The target is a tetratricopeptide repeat protein from Bacillus cereus, or possibly one domain of it. Its site is a largely helical surface where aromatic and aliphatic side chains lie among charged ones.

Target sequence: MSRRKWIFIVHNRFHFLEGYLVSLEMVPAPKTDWEASTWLYTVIGDTYLIKDDYEMAKSNFYNALNCPDGISTSLILLRLGESLFECGELEKAKKYLLKAYMLEGYKIFFEEDDKYFDLIKDII

Starting binder, 65 residues: MKFFKKDKELLKFIKNPEIRESTKRILKIFKKYSGEDIGDNEEFLIEIGEELKKSVELVKKYKSQ

The two are predicted to dock like this:
């Protein structure tokens, strides 16, 4: 990755959070009624994951679960499980990582750190 | 079964036409990449980043009035 491209990616990720939060403010209450909230909470959670703020990532992925189609989206379940793992909440991490596995199988873990699938492999 | 509101209904709550059109473009980008791992998708990040910058500027412009 070129230095210019890397700087562009990092710079845009920093500005993304403000933009996502501004966009979320536009969603009428209750925000959990709207499809847009599912996506906004997901990308906000992803941003916090990149920043290694696992508590804020966890909070946003929980919010995404409560929005339309959230509980049926294997990626949201995976990211919540990973955030819970990094927060030290391993039993809850197992729950959501297993749910992600039950929806998509091993393939959703293919490019992830091995520790996440290792947590659930004994109970499969 | 949960009853969910569609994105086009959300746009009706945005009175400012510039902000409404900016929001509409943002929603279209999310739809375009639906079903993908968008956190690692460079094309998504470039597209959404450009529209997010415009949206933030518009909101600040009209909040300062």
């Amino acid at each position: 990755m070129s230095r210019r491209k890397w700087i562009f990616i990092v710079h845009n990720r920093f500005h993304f959070l403000e933009g996502y939060l501004v966009s979320l403010e536009m969603v009428p209450a209750p925000k959990t009624d709207w499809e847009a909230s599912t996506w906004l909470y997901t990308v906000i959670g992803d941003t916090y994951l990149i920043k290694d703020d696992y508590e804020m990532a966890k909070s946003n992925f929980y919010n995404a679960l409560n929005c339309p189609d959230g509980i049926s989206t294997s990626l949201i379940l995976l990211r919540l499980g990973e955030s819970l793992f990094e927060c030290g909440e391993l039993e809850k991490a197992k729950k959501y990582l297993l749910k992600a596995y039950m929806l998509e199988g091993y393939k959703i873990f293919f490019e992830e750190d091995d520790k996440y699938f290792d947590l659930i492999k004994d109970i499969i | 079964m949960k009853f969910f509101k569609k994105d086009k209904e959300l746009l009706k709550f945005i009175k400012n036409p510039e902000i409404r059109e900016s929001t509409k473009r943002i929603l279209k980008i999310f739809k375009k990449y639906s079903g993908e791992d968008i956190g690692d998708n460079e094309e998504f990040l470039i597209e959404i980043g450009e529209e997010l910058k415009k949206s933030v500027e518009l909101v600040k412009k009209y909040k300062s009035q």

At the start, binder helix 3 runs along target Phe16, Gly19, Tyr20 and Val22. Helix 2 and the following loop face target Trp39 and Val43, while helix 1 meets target Pro28 and Trp34. All structures here, and all verdicts on whether an edit strengthens, weakens or maintains binding, are computed rather than measured. Each trial edits the template, meaning the best binder so far, and is compared with it.

Ser55→Leu renders the binder neither more nor less potent in the prediction. On helix 3, the serine only grazes target Met26, whereas leucine rests against target Val22, Ser23 and Met26. Elsewhere, binder Glu42 loses its salt bridge to target Lys5 and binder Ile48 leaves target Phe16, which may cancel the gain. The starting design remains the template.

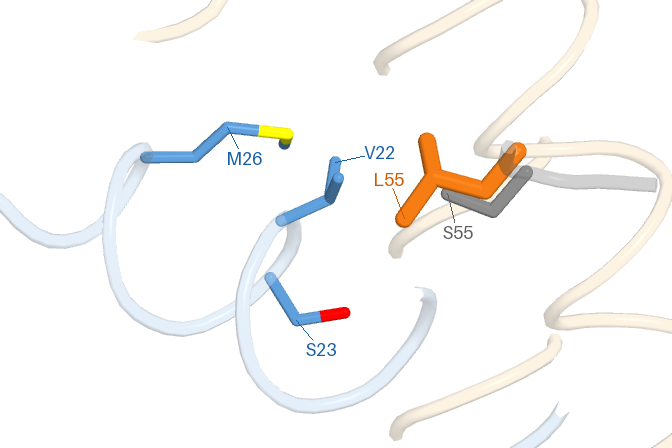
Ser55→Leu, with the old side chain in gray, the new one in orange, and target Val22, Ser23 and Met26 in blue. Only one of the repeated predictions is pictured each time, with dashes for its possible hydrogen bonds; only those that persist from model to model count as bonds in the text.

The Asp37→Glu + Val56→Leu variant comes out with weaker predicted binding. In the template, loop residue Asp37 forms a salt bridge with target Arg79 and touches target Leu75, while Val56 on helix 3 meets target Glu18 and Val22. Both edits keep the chemistry and add a carbon, yet the variant cannot be placed reliably on the target. Neither edit can be blamed alone, and both are dropped.

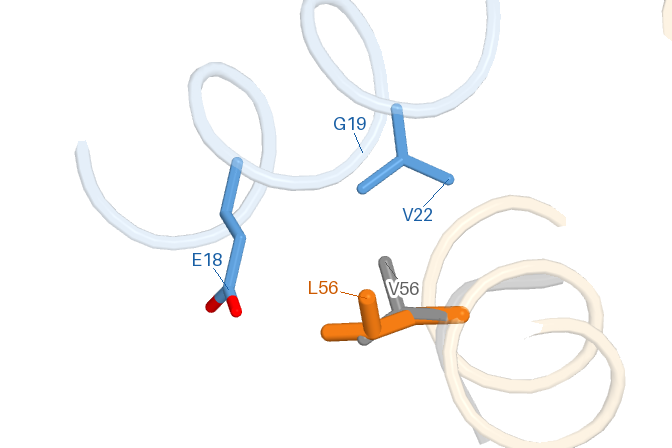
Val56→Leu beside target Glu18, Gly19 and Val22.

Given Leu52→Val, the model expects diminished binding. Binder Leu52 reaches from helix 3 to target Phe16, Gly19 and Tyr20, where glycine's lack of a side chain leaves room beside the rings. Valine may be too short to fill that space, though there is no dependable structure of the variant to check. Leucine stays.

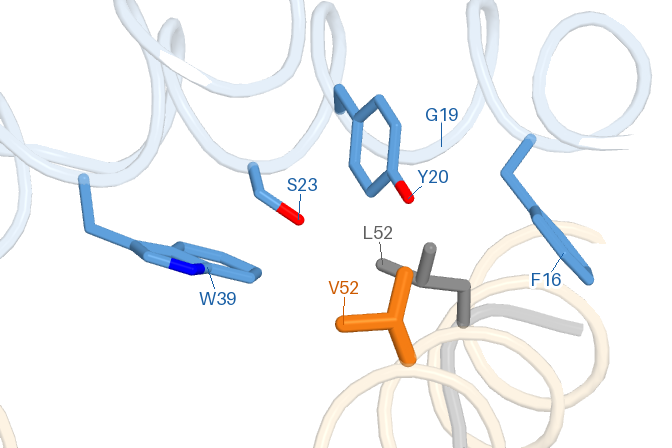
Leu52→Val with target Phe16, Gly19, Tyr20, Ser23 and Trp39.

Against the target, the Ser22→Asn variant is predicted to perform better than the template. Neither residue at this helix 2 position makes a lasting contact with the target. Binder Glu42 trades its salt bridge to target Lys5 for contact with target Trp6, binder Asp7 loses a hydrogen bond to the backbone of target Ala36, and binder Lys60 loses its salt bridge to target Glu18. These shifts do not explain the gain. Asn22 enters the template.

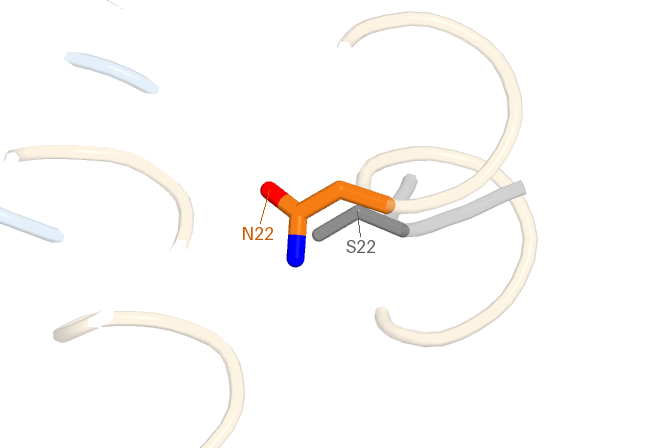
Ser22→Asn, with no target residue near enough to draw.

Modelled binding after Lys31→Met + Leu45→Phe deteriorates sharply. Binder Lys31 on helix 2 only skims target Trp39, but Leu45 on helix 3 nestles among target Ile7, His11 and Phe16. A rigid ring could crowd that spot. The variant has no trustworthy bound arrangement, however, and the edits are not tested apart, so the cause stays open. Neither is kept.

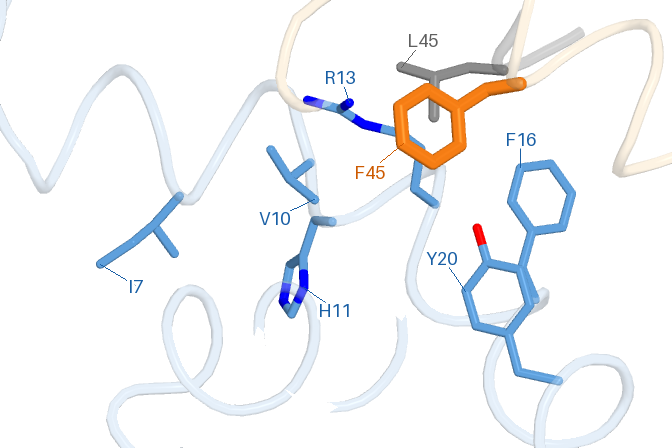
Leu45→Phe among target Ile7, Val10, His11, Arg13, Phe16 and Tyr20.

The Ile26→Leu edit compromises predicted affinity. Both isomers make only marginal contact from helix 2 to target Ser23. Binder Lys5 gains a salt bridge to target Asp33, and binder Glu42 leaves target Trp6. The local contacts offer no explanation, though moving the side chain's branch point might disturb the binder's own packing. Ile26 stays.

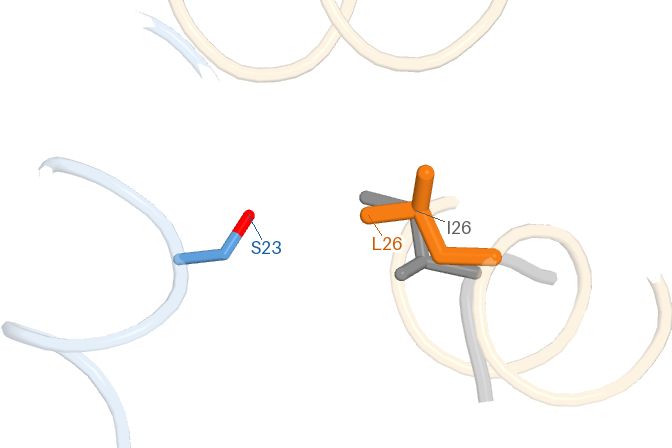
Ile26→Leu near target Ser23.

Phe13→Glu + Tyr62→Glu makes the binder more potent, as modelled. On helix 1, Phe13 lies against target Pro28 and Trp34, and glutamate retains only the Pro28 contact here. Position 62 on helix 3 has no persistent partner before or after. Binder Lys5 gains a backbone hydrogen bond to target Glu35 and binder Lys60 regains its salt bridge to target Glu18, although binder Asp37 now approaches the like charge of target Glu112. The benefit may be indirect and cannot be assigned to either edit. Both join the template.

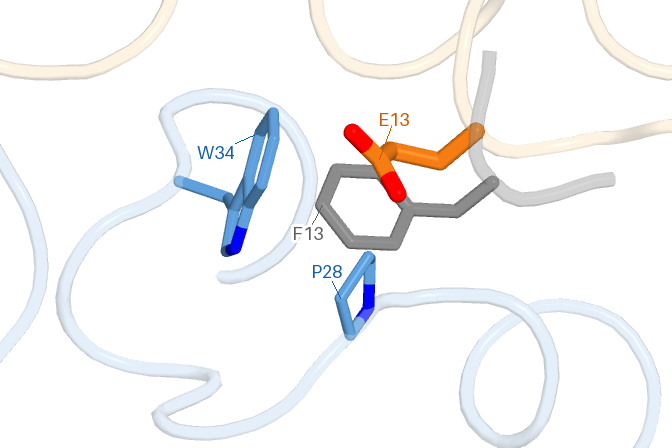
Phe13→Glu beside target Pro28 and Trp34.

For the Ser34→Trp + Leu52→Ile variant, the prediction is poorer binding. Binder loop residue Ser34 touches target Trp39, and tryptophan extends this to target Thr38, Thr42, Thr73 and Ile76. Binder Ile52 keeps leucine's partners. However, binder Asp37, Ile38 and Phe44 lose target Leu75, Trp39 and Val43, respectively. The bulky ring may displace the loop, or isoleucine may fit less well than leucine. The template is unchanged.

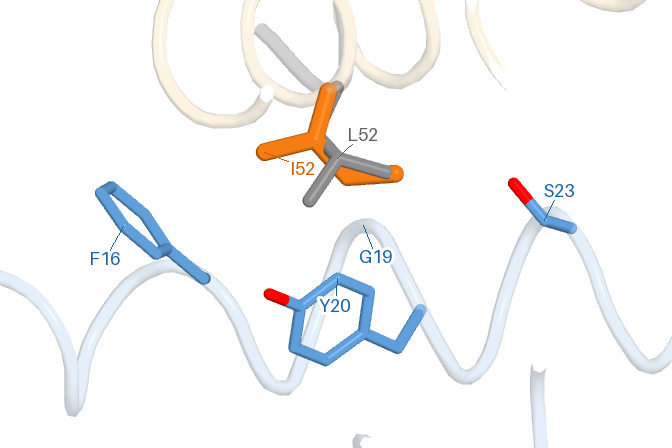
Leu52→Ile with target Phe16, Gly19, Tyr20 and Ser23.

With Ile48→Leu, the model expects greatly diminished binding. On helix 3, leucine keeps isoleucine's contact with target Phe16 and adds target Tyr20, but the binder shifts on the target. Binder Phe30, Ser34 and Asp37 lose target Leu40, Trp39 and Leu75, respectively. Accommodating the new shape seems to cost contacts across helix 2 and the loop, and Ile48 is retained.

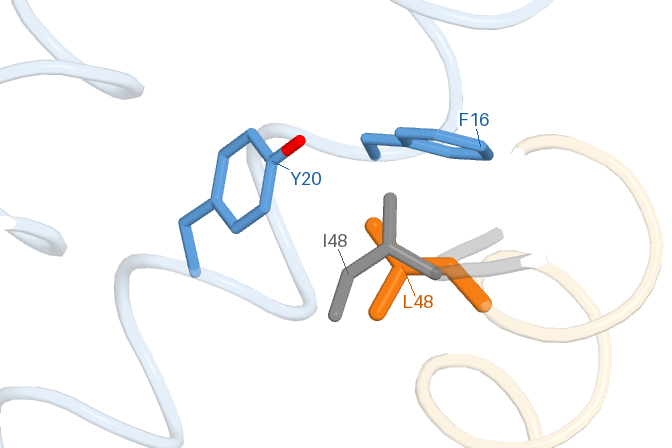
Ile48→Leu beside target Phe16 and Tyr20.

The Phe30→Tyr variant performs worse than the template in the calculation. From helix 2, Phe30 covers target Trp39, Leu40 and Val43, while tyrosine holds only Trp39. Binder Ser34 and Ile38 also lose that tryptophan, though binder Ile26 gains it. The added hydroxyl probably suits this nonpolar patch poorly, and the edit is discarded.

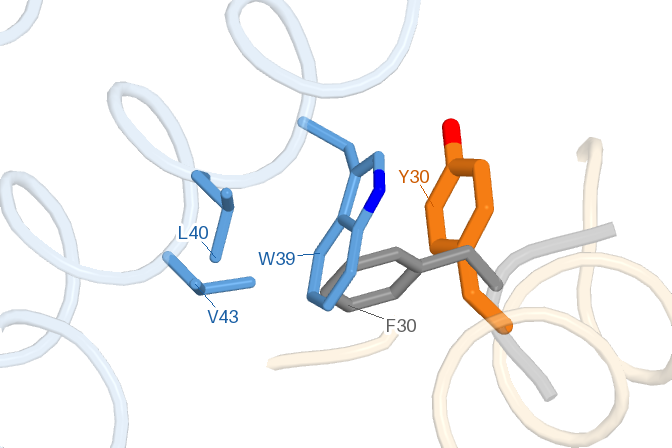
Phe30→Tyr facing target Trp39, Leu40 and Val43.

Computed binding after Gly39→Ser weakens. This binder loop glycine lightly brushes target Ile7, Asp46 and Ile50, whereas serine makes a backbone hydrogen bond to target Arg13. Binder Glu42 recovers its salt bridge to target Lys5, but binder Ile38 loses target Trp39 and Val43, and binder Phe44 also leaves Val43. Glycine may allow a backbone shape that seats these hydrophobic neighbors. It stays in the template.

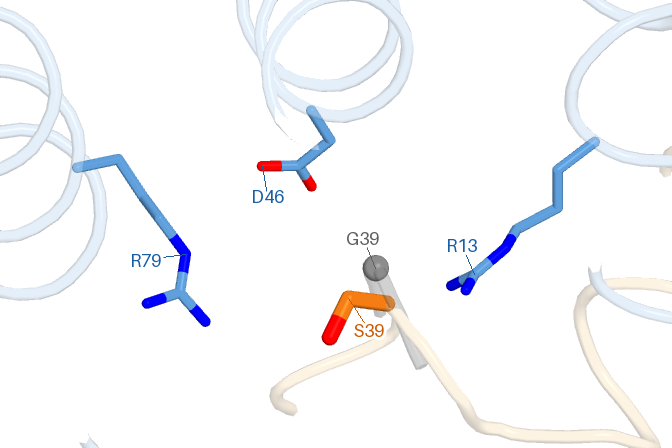
Gly39→Ser with target Arg13, Asp46 and Arg79.

The Phe30→Ile + Ser55→Pro pair severely compromises predicted affinity. Binder Ile30 keeps target Trp39 and Val43 but misses Leu40, while Pro55 meets target Val22 more fully than serine does. Binder Asp37, Ile38 and Phe44 all lose contacts, despite gains elsewhere. Proline lacks the amide hydrogen that a helix uses and may distort helix 3, but removing the ring at binder position 30 could also contribute. Both edits are dropped.

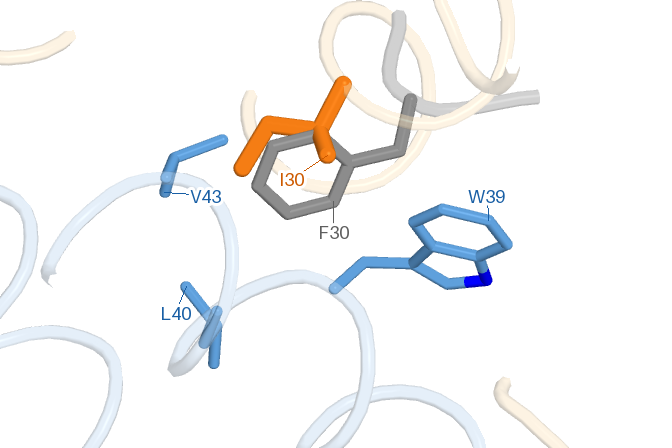
Phe30→Ile facing target Trp39, Leu40 and Val43.

Ser55→Leu, tried on the current template, renders the binder more potent by prediction. Serine hardly reaches target Val22 and Ser23, while leucine settles against both and against target Met26. Binder Asp7 gains a backbone hydrogen bond to target Glu35, and binder Ile19 leaves target Met26. This time binder Ile48 does not lose target Phe16, which may help explain why a previously neutral edit now pays. Leu55 is carried forward.

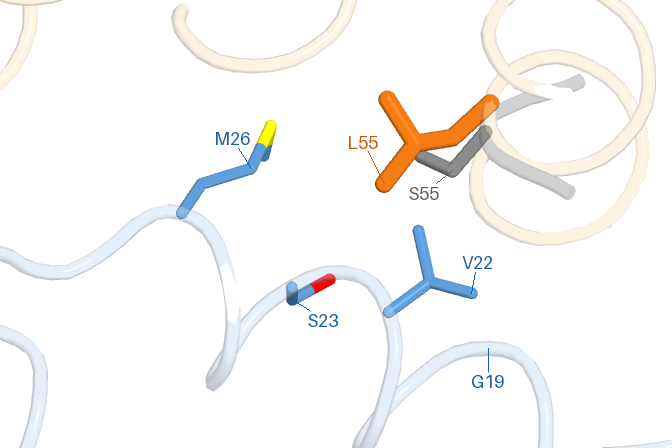
Ser55→Leu with target Gly19, Val22, Ser23 and Met26.

The verdict on Glu50→Asp + Leu52→Phe is far weaker predicted binding. On helix 3, Glu50 forms a salt bridge with target Arg13 and leans on target Phe14, while Leu52 sits over target Phe16, Gly19 and Tyr20. Aspartate may fall short of its partners, and phenylalanine may overfill its space. These remain guesses because the variant's placement is uncertain. The template stands.

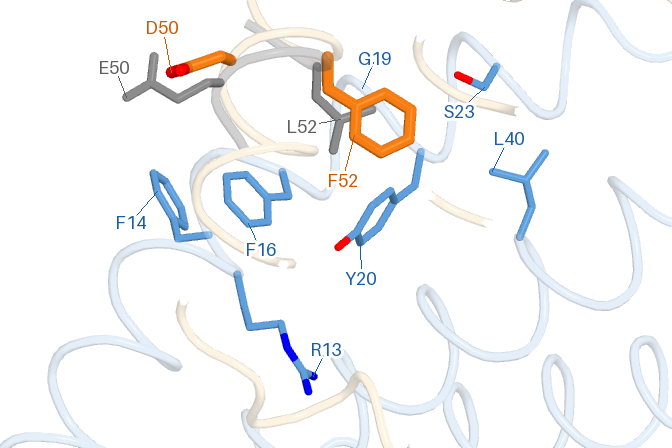
Glu50→Asp + Leu52→Phe with target residues including Arg13, Phe14, Phe16, Gly19 and Tyr20.

Given Ile38→Leu, the model expects improved binding. In the binder loop, isoleucine contacts target Trp39 and Val43, and leucine keeps only Val43. Binder Phe30, Ser34 and Leu52 also shed contacts, and binder Asp37 nears the like charge of target Asp46. In exchange, binder Gly39 gains a backbone hydrogen bond to Asp46. Leucine branches farther from the backbone and may let the loop settle into that bond. Leu38 enters the template.

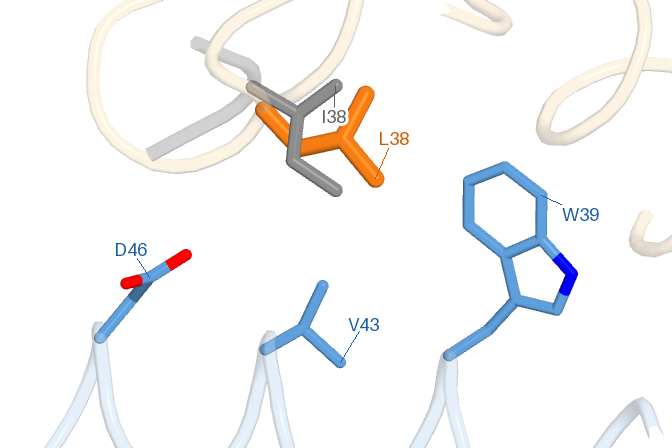
Ile38→Leu beside target Trp39, Val43 and Asp46.

Against the target, the Phe30→Arg variant is expected to do worse than the template. Arginine keeps phenylalanine's contact with target Trp39 but loses Val43. Binder Phe44 also leaves that valine, and the bond from binder Gly39 to target Asp46 disappears. As with tyrosine, a polar tip seems a poor match for this patch. Phe30 stays.

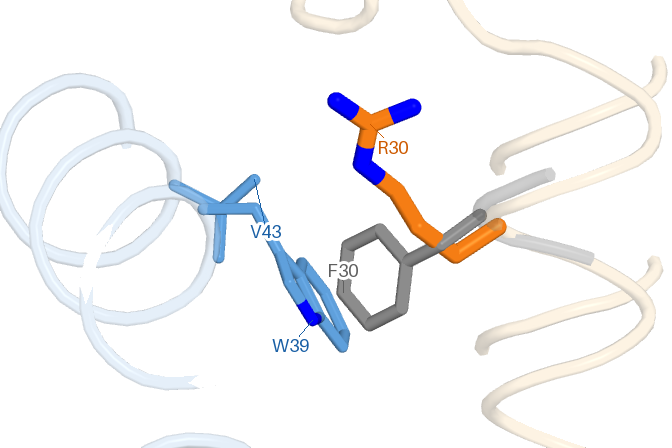
Phe30→Arg facing target Trp39 and Val43.

Predicted binding after Leu55→Val remains comparable. Valine gives up leucine's close fit with target Val22, Ser23 and Met26, merely skirting the last two. Meanwhile, binder Ile19, Phe30 and Leu52 recover target Met26, Leu40 and Phe16, respectively, which may compensate. The template keeps Leu55.

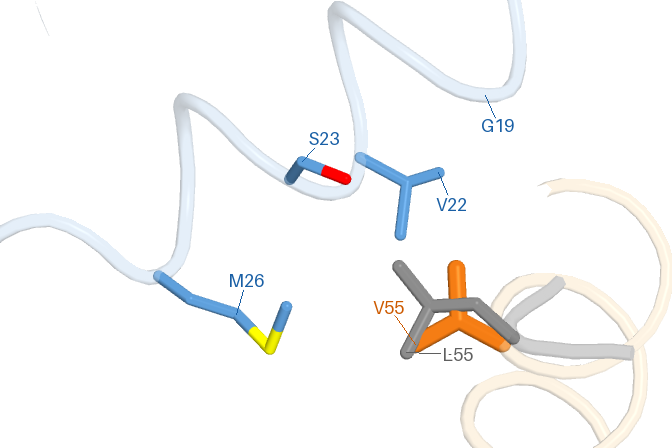
Leu55→Val with target Gly19, Val22, Ser23 and Met26.

The Glu50→Ala edit lowers computed affinity. Alanine loses both the salt bridge to target Arg13 and the contact with target Phe14. Binder Leu45 also leaves target Val10, although binder Leu52 regains target Phe16. Glutamate's charge and reach both plausibly matter here, and it is retained.

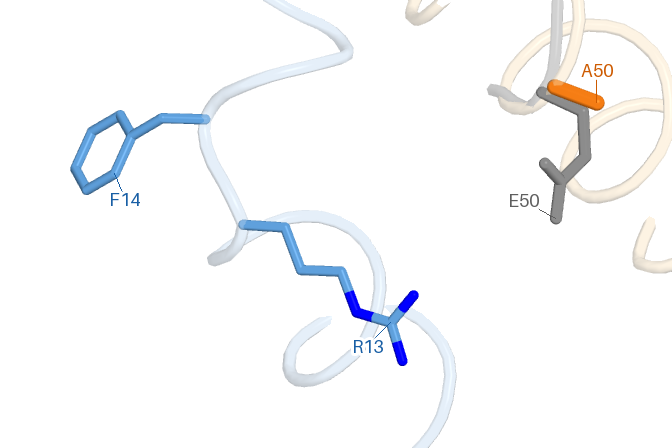
Glu50→Ala beside target Arg13 and Phe14.

Ile48→Val leaves the binder about as potent in the model. Valine still reaches target Phe16. Elsewhere, binder Lys6 gains contact with target Glu35, and binder Asp40 loses a salt bridge to target Arg4. Valine and isoleucine both branch at the β-carbon, unlike the much poorer leucine, so shape may matter more than size here. The template keeps Ile48.

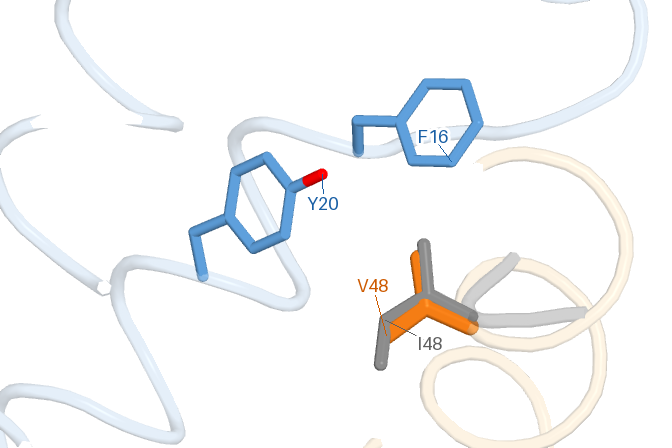
Ile48→Val beside target Phe16 and Tyr20.

The best design carries Phe13→Glu + Ser22→Asn + Ile38→Leu + Ser55→Leu + Tyr62→Glu. It is predicted to bind far better than the starting binder, and its interface is modelled with confidence.

Final binder: MKFFKKDKELLKEIKNPEIRENTKRILKIFKKYSGEDLGDNEEFLIEIGEELKKLVELVKKEKSQ

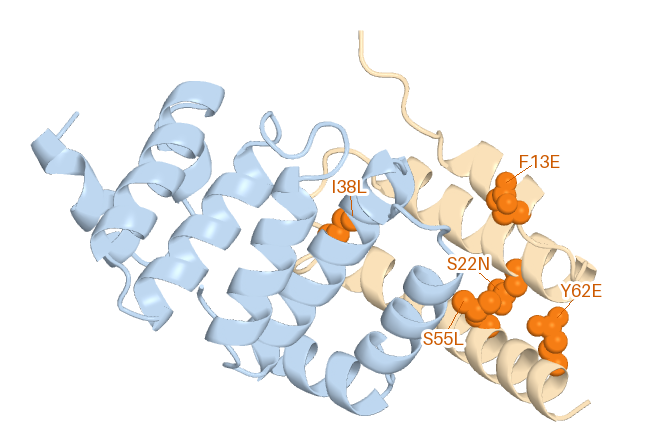
The whole final complex, with the target in pale blue, the binder in pale orange and the side chains that differ from the start as orange spheres.

For this target, the predictions favor an aliphatic face on binder helix 3. Leu45 meets target Trp6, Val10 and Phe16, a β-branched isoleucine or valine at 48 meets target Phe16, and Leu52 covers target Gly19 and Tyr20. At binder position 55, leucine or valine serves near target Met26, though leucine's advantage over serine depends on the rest of the sequence. The patch at target Trp39 and Val43 favors phenylalanine at binder position 30, supported by binder Leu38 and Phe44, with binder Gly39 bonding through its backbone to target Asp46.

Around this core, binder Glu50 pairs with target Arg13, and its removal lowers predicted binding. Binder Asp37, Asp40 and Lys60 pair with target Arg79, Arg4 and Glu18, respectively, while binder Lys5, Leu10 and Glu13 gather at target Trp34 in the final model, though none is tested alone. Binder Asn22 is favored without an evident contact.

The predictions disfavor polar side chains at binder position 30, leucine at 26 or 48, serine at 39 and valine at 52. Phenylalanine at 45 or 52 and proline at 55 also warrant caution, although each appears only in a paired edit. Extra local contact is no guarantee of a predicted gain, especially when it unseats the binder elsewhere.